# Fitting a helical minibinder to a DUF4847 protein

A loop tryptophan, flanked by leucine, proline, lysine and isoleucine side chains, marks one end of the modelled binding site on the DUF4847 domain-containing protein from Bacteroides coprosuis. All structures and outcomes described here were computed, and none was measured.

Target sequence: MKRLLNYIPLFLIVAALTSCNDTDDVSAIFTKENKKMTLIFEDRGKETKPFDVWEGNEELKKKSIELRDKEGNYTFTFDGLEEDGWISGNFEGKIVNTKLYGTWSADGKSNAMSIKVNRTDGPRETDPLAIEFFNSFPNIYKYVGDTRSISLYYKFGQIKHRYIGFINIGKKK

Starting 63-residue binder: MPPPTREELRELLRRLYRDYKARMRAMGFSDSDALFLVRVDFSALRREYPAAELTDDDIEAVQ

A model of the two together, with the target as the first chain:
């Protein structure tokens, strides 16, 4: 029924709240293609929407999006070896100015994930979105998604409802 | 209620994509940001309703 489909807030709630497990292989999700951030989002259970790190400042937001759209920015590569649904390995990538290198692991059964930044190169970030990414990336604790798009949830104390969205931007060399 | 069919889920995804596009444009973001959001919903719907057998063709048809 068309009215029932229009009124399916239950689908959105179910999609946002309960489906954390992926059917795809964790190695295929993370290691086949390079990843590029879309935005940071809030998922408060009823809907997901962009996190307003700019606090309503439209000029800062426009600048952040221009920086995001530059080739090579917010681009990450994950490498690793899977054993029994668990994967661990190295990552590297660049936000806007700062390059990050480190280790990561993920459990394909529970979607639990951790990231450890071992080294940074280049200037500190000054753009609000880049600063939020830099501060949030080491606090990622779970992933949701498939081989085409991934949501990496991060936490700051009791705040656990924000995630970084990633899309694929081509196969690794 | 009976579980949704593949065709009902495709129609839902079309409506979500239109709504996400309008919301993203109003906030100064792009259609590609809306596409990411509808792909998140697609992945969740595929997991929740495996009997509908959603595939990449279904999300491509929404675009």
């Amino acid at each position: 029924m068309k009215r029932l489909l229009n009124y399916i807030p239950l689908f959105l709630i179910v999609a946002a709240l309960t489906s954390c497990n992926d059917t795809d292989d964790v190695s295929a999700i993370f290691t086949k293609e390079n990843k590029k951030m879309t935005l940071i989002f809030e998922d408060r259970g009823k809907e997901t929407k962009p996190f307003d790190v700019w606090e309503g400042n439209e000029e800062l937001k426009k600048k952040s999006i221009e920086l995001r759209d530059k080739e090579g920015n917010y681009t990450f590569t994950f490498d690793g070896l899977e054993e029994d649904g668990w994967i661990s390995g190295n990552f590297e990538g660049k936000i806007v100015n700062t390059k990050l290198y480190g280790t990561w692991s993920a459990d394909g059964k529970s979607n639990a994930m951790s990231i450890k930044v071992n080294r940074t190169d280049g200037p500190r970030e000054t753009d609000p979105l880049a600063i939020e990414f830099f501060n949030s990336f080491p606090n990622i604790y779970k992933y949701v998604g498939d081989t085409r798009s991934i949501s990496l949830y991060y936490k700051f104390g009791q705040i656990k409802h924000r995630y970084i969205g990633f899309i694929n931007i081509g196969k690794k060399k | 209620m009976p579980p949704p069919t593949r065709e009902e889920l495709r129609e839902l995804l079309r409506r979500l994509y239109r709504d996400y596009k309008a919301r993203m444009r109003a906030m100064g973001f792009s259609d590609s940001d809306a596409l990411f959001l509808v792909r998140v919903d697609f992945s969740a719907l595929r997991r929740e309703y495996p009997a509908a057998e959603l595939t990449d063709d279904d999300i491509e048809a929404v675009q």

Binder F29, in the loop between helices 1 and 2, lay against that tryptophan, target W54. Helix 2 set F36 on the target's strands and continued toward an acidic stretch formed by target D22, D24 and D146. From helix 3, binder D56 paired with target R148.

## The strand surface and the W54 patch

The first mutant combined M27->E, F36->N, S43->E and I59->F. Binder M27 had touched target P50 and K61, F36 had covered strand residues including F41, Y163 and I167, and S43 had hydrogen-bonded to D146; I59 had no lasting partner. Predicted affinity fell sharply, and the binder could not be placed reliably. Asparagine probably covered the hydrophobic surface poorly, and E43 may have repelled target D146.

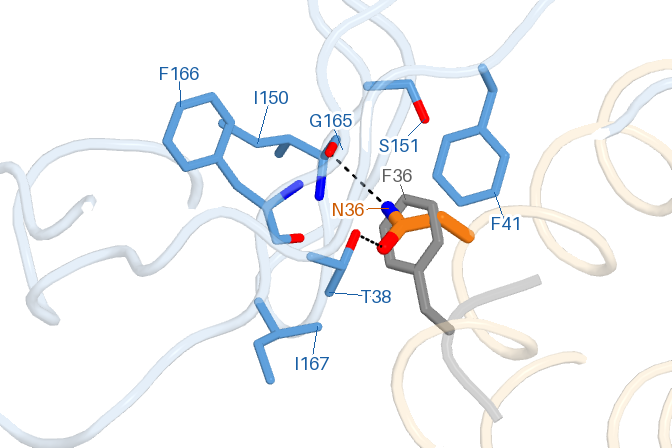
F36->N near target T38, F41 and I167, with the old side chain gray, the new one orange and target residues blue. Throughout, dashed lines are the polar contacts of just the one model drawn; the text follows the consensus of the predictions, so the two can differ.

Next, M24->V and F29->L changed two binder residues that rested on target P50, with F29 also reaching L39, W54, K61 and I65. The modelled interaction got much weaker, leaving no dependable pose. Both replacements were hydrophobic but smaller, which suggested that size and shape mattered here.

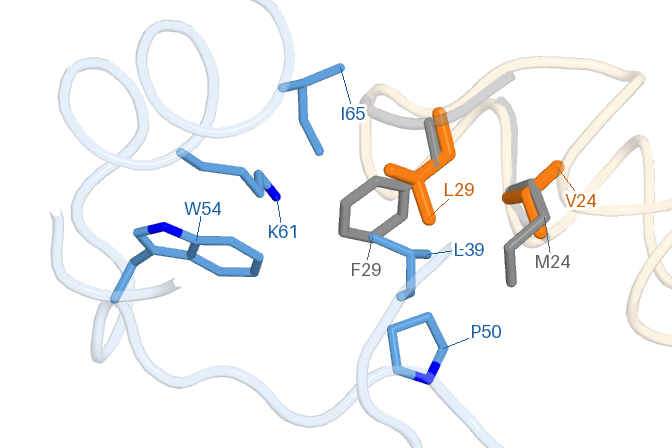
F29->L and M24->V, overlaid on the earlier pose beside target L39, P50 and W54.

R15->E, F29->Y, R39->W and A44->I came together. Binder F29 had occupied the W54 patch, R39 had lain against the like-charged target R148, and R15 and A44 had grazed target L5 and A15. This mutant underperformed badly in silico. No convincing complex emerged; burying a tyrosine hydroxyl or accommodating a bulky tryptophan may have been costly.

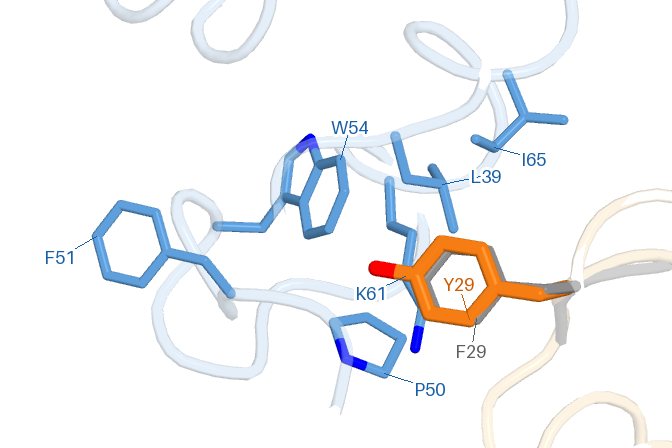
F29->Y, superimposed on the earlier pose among target P50, F51 and W54.

Another mutant carried P4->W, M24->F, M27->E and F36->K. Binder P4 had no regular contact, both methionines had leaned on target P50, and F36 had covered the strands. The predicted effect was strongly negative, with the binder's position unresolved. Placing a charged lysine on a largely nonpolar surface was one plausible cause.

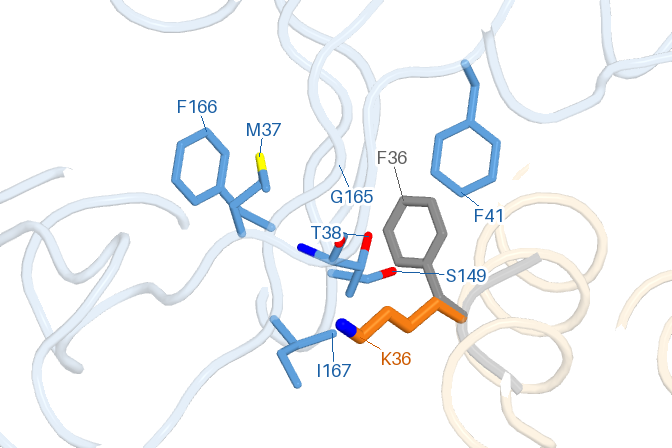
F36->K, overlaid on the earlier pose against target T38, F41 and I167.

## Helix 1 and the edges of the site

M1->P and M27->E altered the binder's free first residue and the methionine that lay on target P50 and made a backbone hydrogen bond to K61. Predicted affinity rose, and this mutant became the running best. E27 kept the hydrogen bond but left P50. An acid near target K61 may have been favorable, although no salt bridge appeared and P1 could have contributed. E27 alone was therefore unlikely to explain the earlier losses.

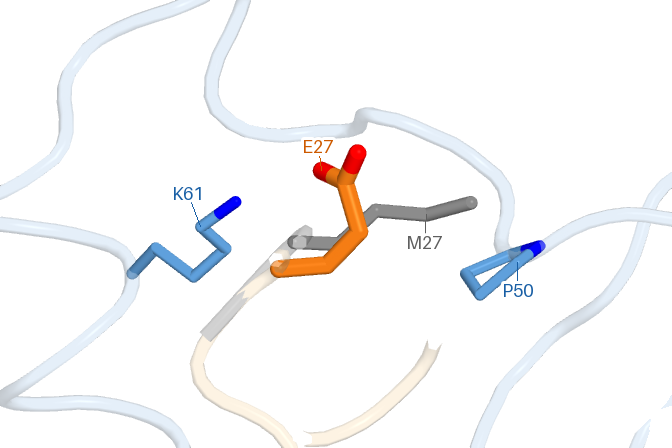
M27->E beside target P50 and K61.

On that background came Y20->F and Y49->D, at binder tyrosines with no persistent target contact. The pair was predicted to diminish binding greatly, and gave no trustworthy pose. The contacts did not explain this; the tyrosines may have supported the binder's own fold.

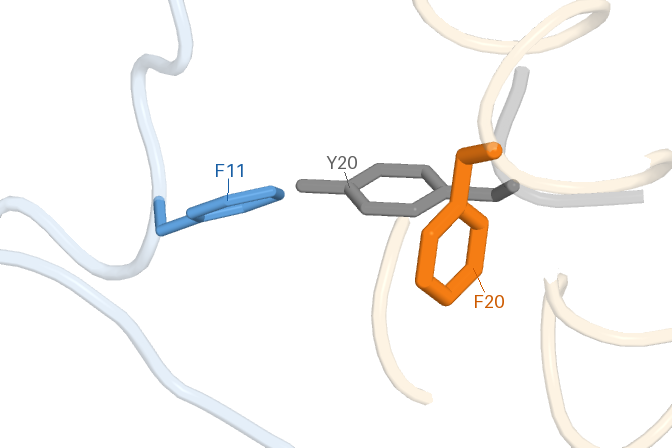
Y20->F, placed on the earlier pose near target F11.

E8->L and R46->F followed. In the running best, binder E8 rested on target M1, while R46 only brushed N21 and T23. Predicted affinity fell steeply, and the docking became uncertain. Those modest contacts hardly accounted for it, though removing a positive charge near the acidic stretch might have mattered.

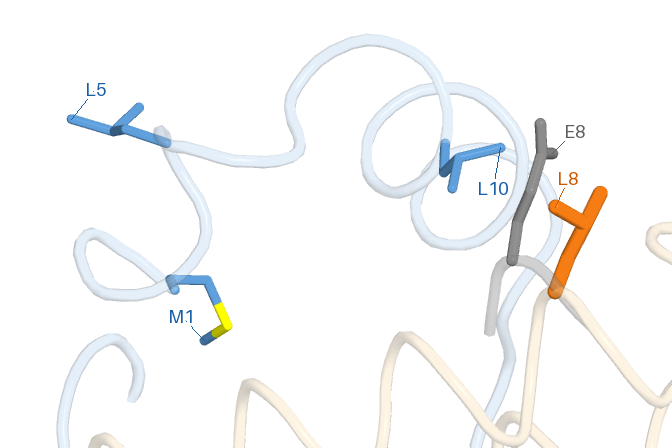
E8->L near target M1, L5 and L10.

## Helix 2 and the D146 region

D41->S and S43->I changed a binder aspartate that skimmed target F11 and L12, and the serine hydrogen-bonded to target D146. The modelled interaction got much stronger, and both mutations were carried forward. I43 packed against target G145 and D146, while S41 had no stable partner. The binder shifted, bringing its P4 onto target Y7, D19 onto L10, and D56 close to the like-charged D146. Binder S30 lost a hydrogen bond to target R68, and E60 a salt bridge to R148. Added packing at position 43, removal of a charge beside hydrophobic residues, or both could explain the gain.

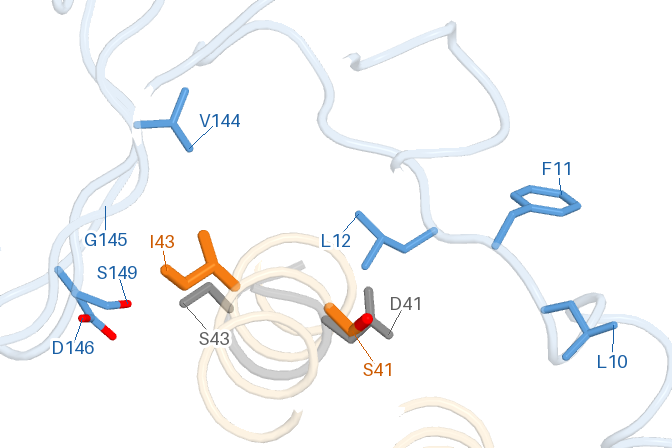
S43->I and D41->S with target F11, L12, G145 and D146.

The next mutant added F42->Y, R47->K, E48->R and I59->V. Binder F42 had grazed target D146 and R47 had rested on S19; the other two had no consistent contacts. It outperformed the running best in silico and replaced it. K47 lay against target L17 and hydrogen-bonded to S19, Y42 still only grazed D146, and R48 and V59 stayed free. Binder R39 gained a salt bridge to target D146, while the recent P4 and D19 contacts disappeared. The new polar bonds plausibly helped, but no mutation was tested alone.

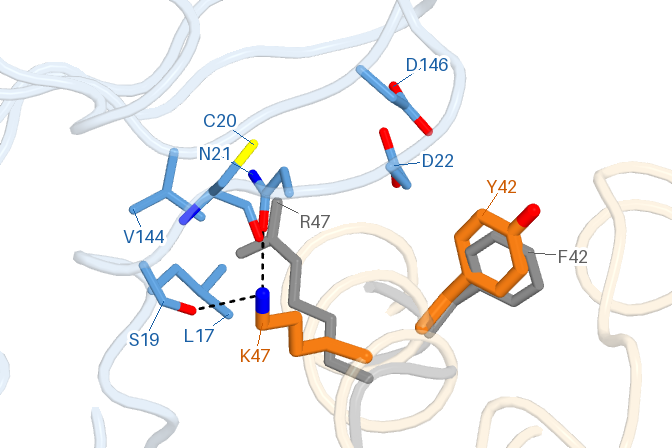
R47->K and F42->Y near target L17, S19 and D146.

## The loop between helices 1 and 2

F29->D and R39->V replaced the binder's ring at W54 and the arginine that now engaged target D146, R148 and S149. The predicted effect was heavily negative, and no reliable pose remained. An aspartate would probably be costly to bury in the hydrophobic patch, and valine could not make the arginine's polar bonds.

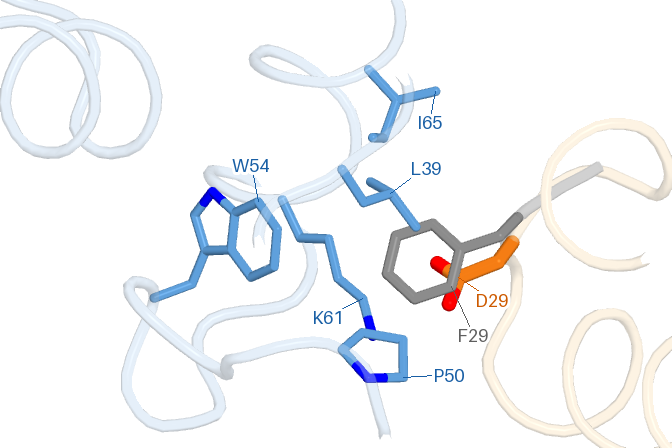
F29->D, overlaid on the earlier pose among target L39, W54 and I65.

Then came P1->I, E27->D, F29->I and R46->N. Binder P1 had brushed target Y7, E27 had made its backbone bond to K61, F29 had filled the W54 patch, and R46 had by now paired with D146. Predicted affinity fell far below that of the running best. I1 still brushed Y7 and D27 formed a salt bridge with K61, but N46 lost its partner. I29 retained target L39 and P50 while losing W54, K61 and I65, suggesting that isoleucine was too short to span the patch.

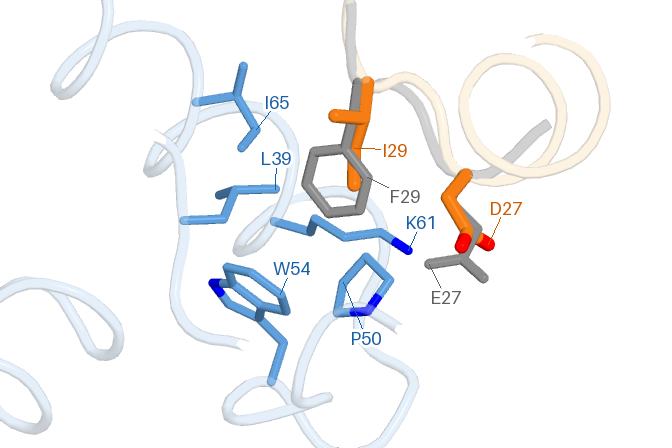
F29->I and E27->D with target L39, P50, W54 and K61.

Y20->L, E27->V, F29->K and L45->I altered the same binder contacts with target K61 and the W54 patch, plus the light touches of Y20 on target L12 and L45 on I8. The modelled interaction got far weaker, without a well-defined arrangement. Lysine was probably a poor substitute for the flat, nonpolar ring, though the other mutations may have shared the cost.

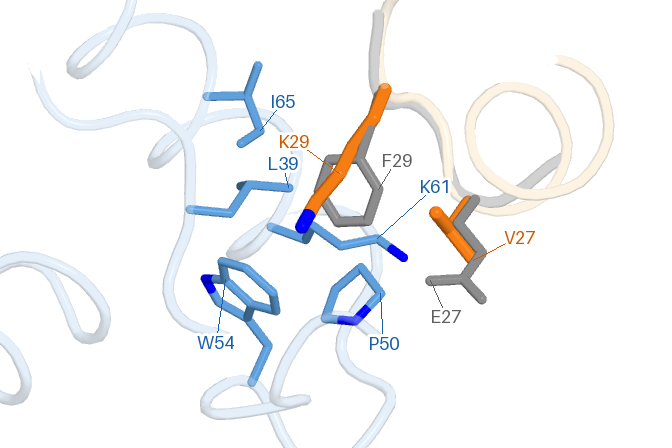
F29->K and E27->V, superimposed on the earlier pose near target P50, W54 and K61.

## The target's N-terminal segment and the strands

P1->S, E7->D, L9->I and E11->V clustered near the binder's N terminus. E11 had rested on target M1, P1 and L9 had skimmed Y7 and L4, and E7 had been free. Predicted affinity was essentially unchanged, so the running best stayed. None of the new residues held a target contact, while binder E27 gained a salt bridge to K61. The lost contacts apparently contributed little, or were offset.

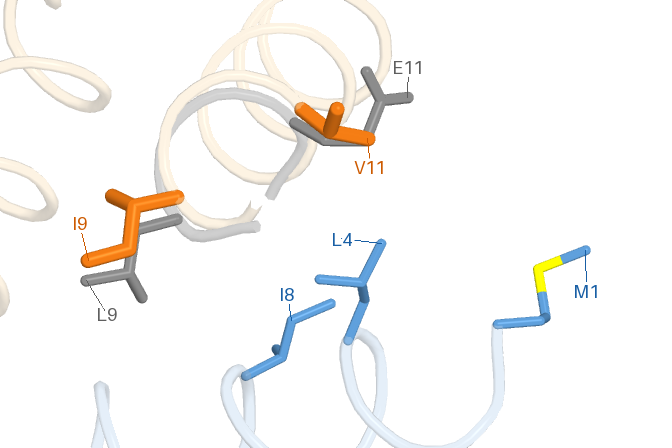
E11->V and L9->I near target M1, L4 and I8.

L9->Q and F36->M changed the binder leucine that grazed target L4 and the ring spread across T38, F41, S149, Y163 and G165 through I167. This mutant underperformed by a wide margin in silico and could not be docked with confidence. Flexible methionine may have lacked the broad face this surface favored, although Q9 could also have disturbed the binder's helical packing.

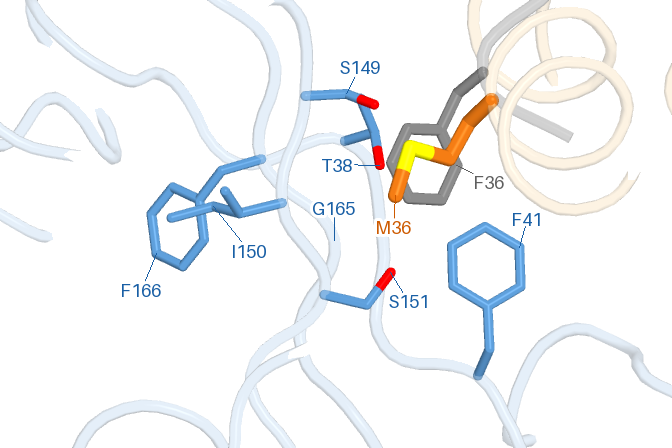
F36->M against target T38, F41, G165 and F166.

P1->F and S41->A replaced binder residues in glancing contact with target Y7 and L12. The predicted effect was about neutral, and neither was kept. F1 and A41 just reached target R3 and I13, and binder A44 settled on L17. Both mutated positions seemed to remain peripheral.

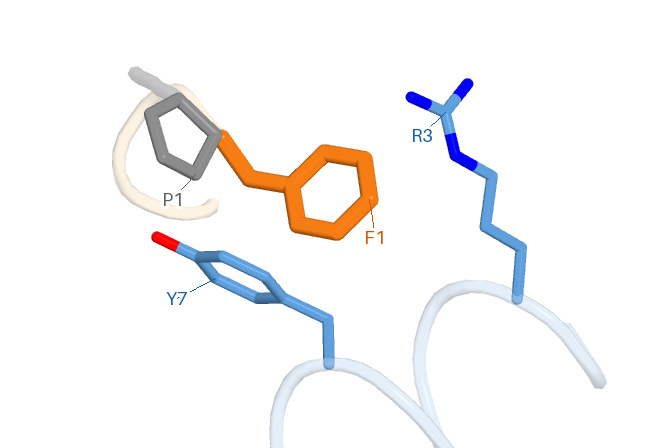
P1->F near target R3 and Y7.

L12->K, F36->L, V40->A and R46->T changed binder residues that had contacted target I8, the strands, L12 and D146, respectively. The set was predicted to diminish binding severely, and yielded no credible pose. Reduced hydrophobic coverage and a lost salt bridge were likely reasons, but their shares could not be separated.

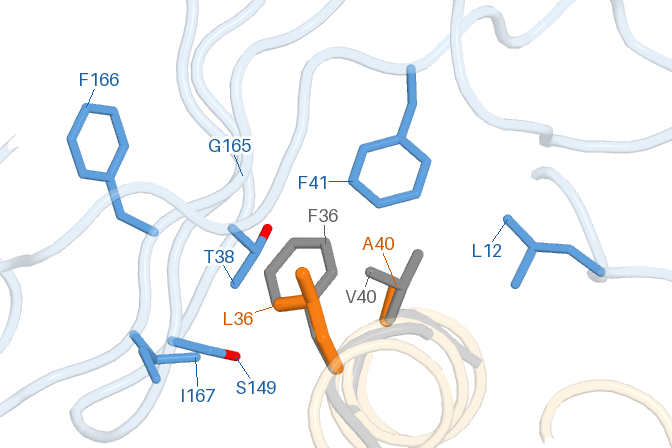
F36->L and V40->A, overlaid on the earlier pose beside target L12, F41 and I167.

## The interface as a whole

The best design overall carried M1->P, M27->E, D41->S, F42->Y, S43->I, R47->K, E48->R and I59->V. It far outperformed the starting binder in silico, with a confidently modelled interface.

Final sequence: PPPPTREELRELLRRLYRDYKARMRAEGFSDSDALFLVRVSYIALRKRYPAAELTDDDVEAVQ

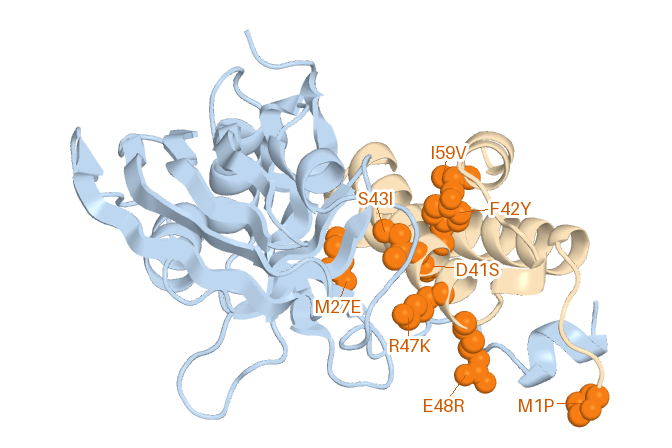
The final complex, with the target pale blue, the binder pale orange and side chains that differ from the start as orange spheres.

The predictions favored phenylalanine at binder position 29, against target L39, P50, W54, K61 and I65, and at position 36, on the strands around F41 and I167. Every mutant that replaced either ring had much lower predicted affinity, even with another hydrophobic residue in its place, though each also carried other mutations.

Along helix 2, the favored combination put hydrophobic I43 on target G145 and D146, a small neutral residue at position 41, K47 against L17 and S19, and positively charged R39 and R46 around D146. Glutamate was accommodated at binder position 27, near target K61, and position 1 tolerated varied side chains. The predictions argued against shrinking either phenylalanine or making it polar, and against removing the arginines near D146. They also urged caution with binder Y20 and Y49, whose joint replacement was costly even when neither held a target contact.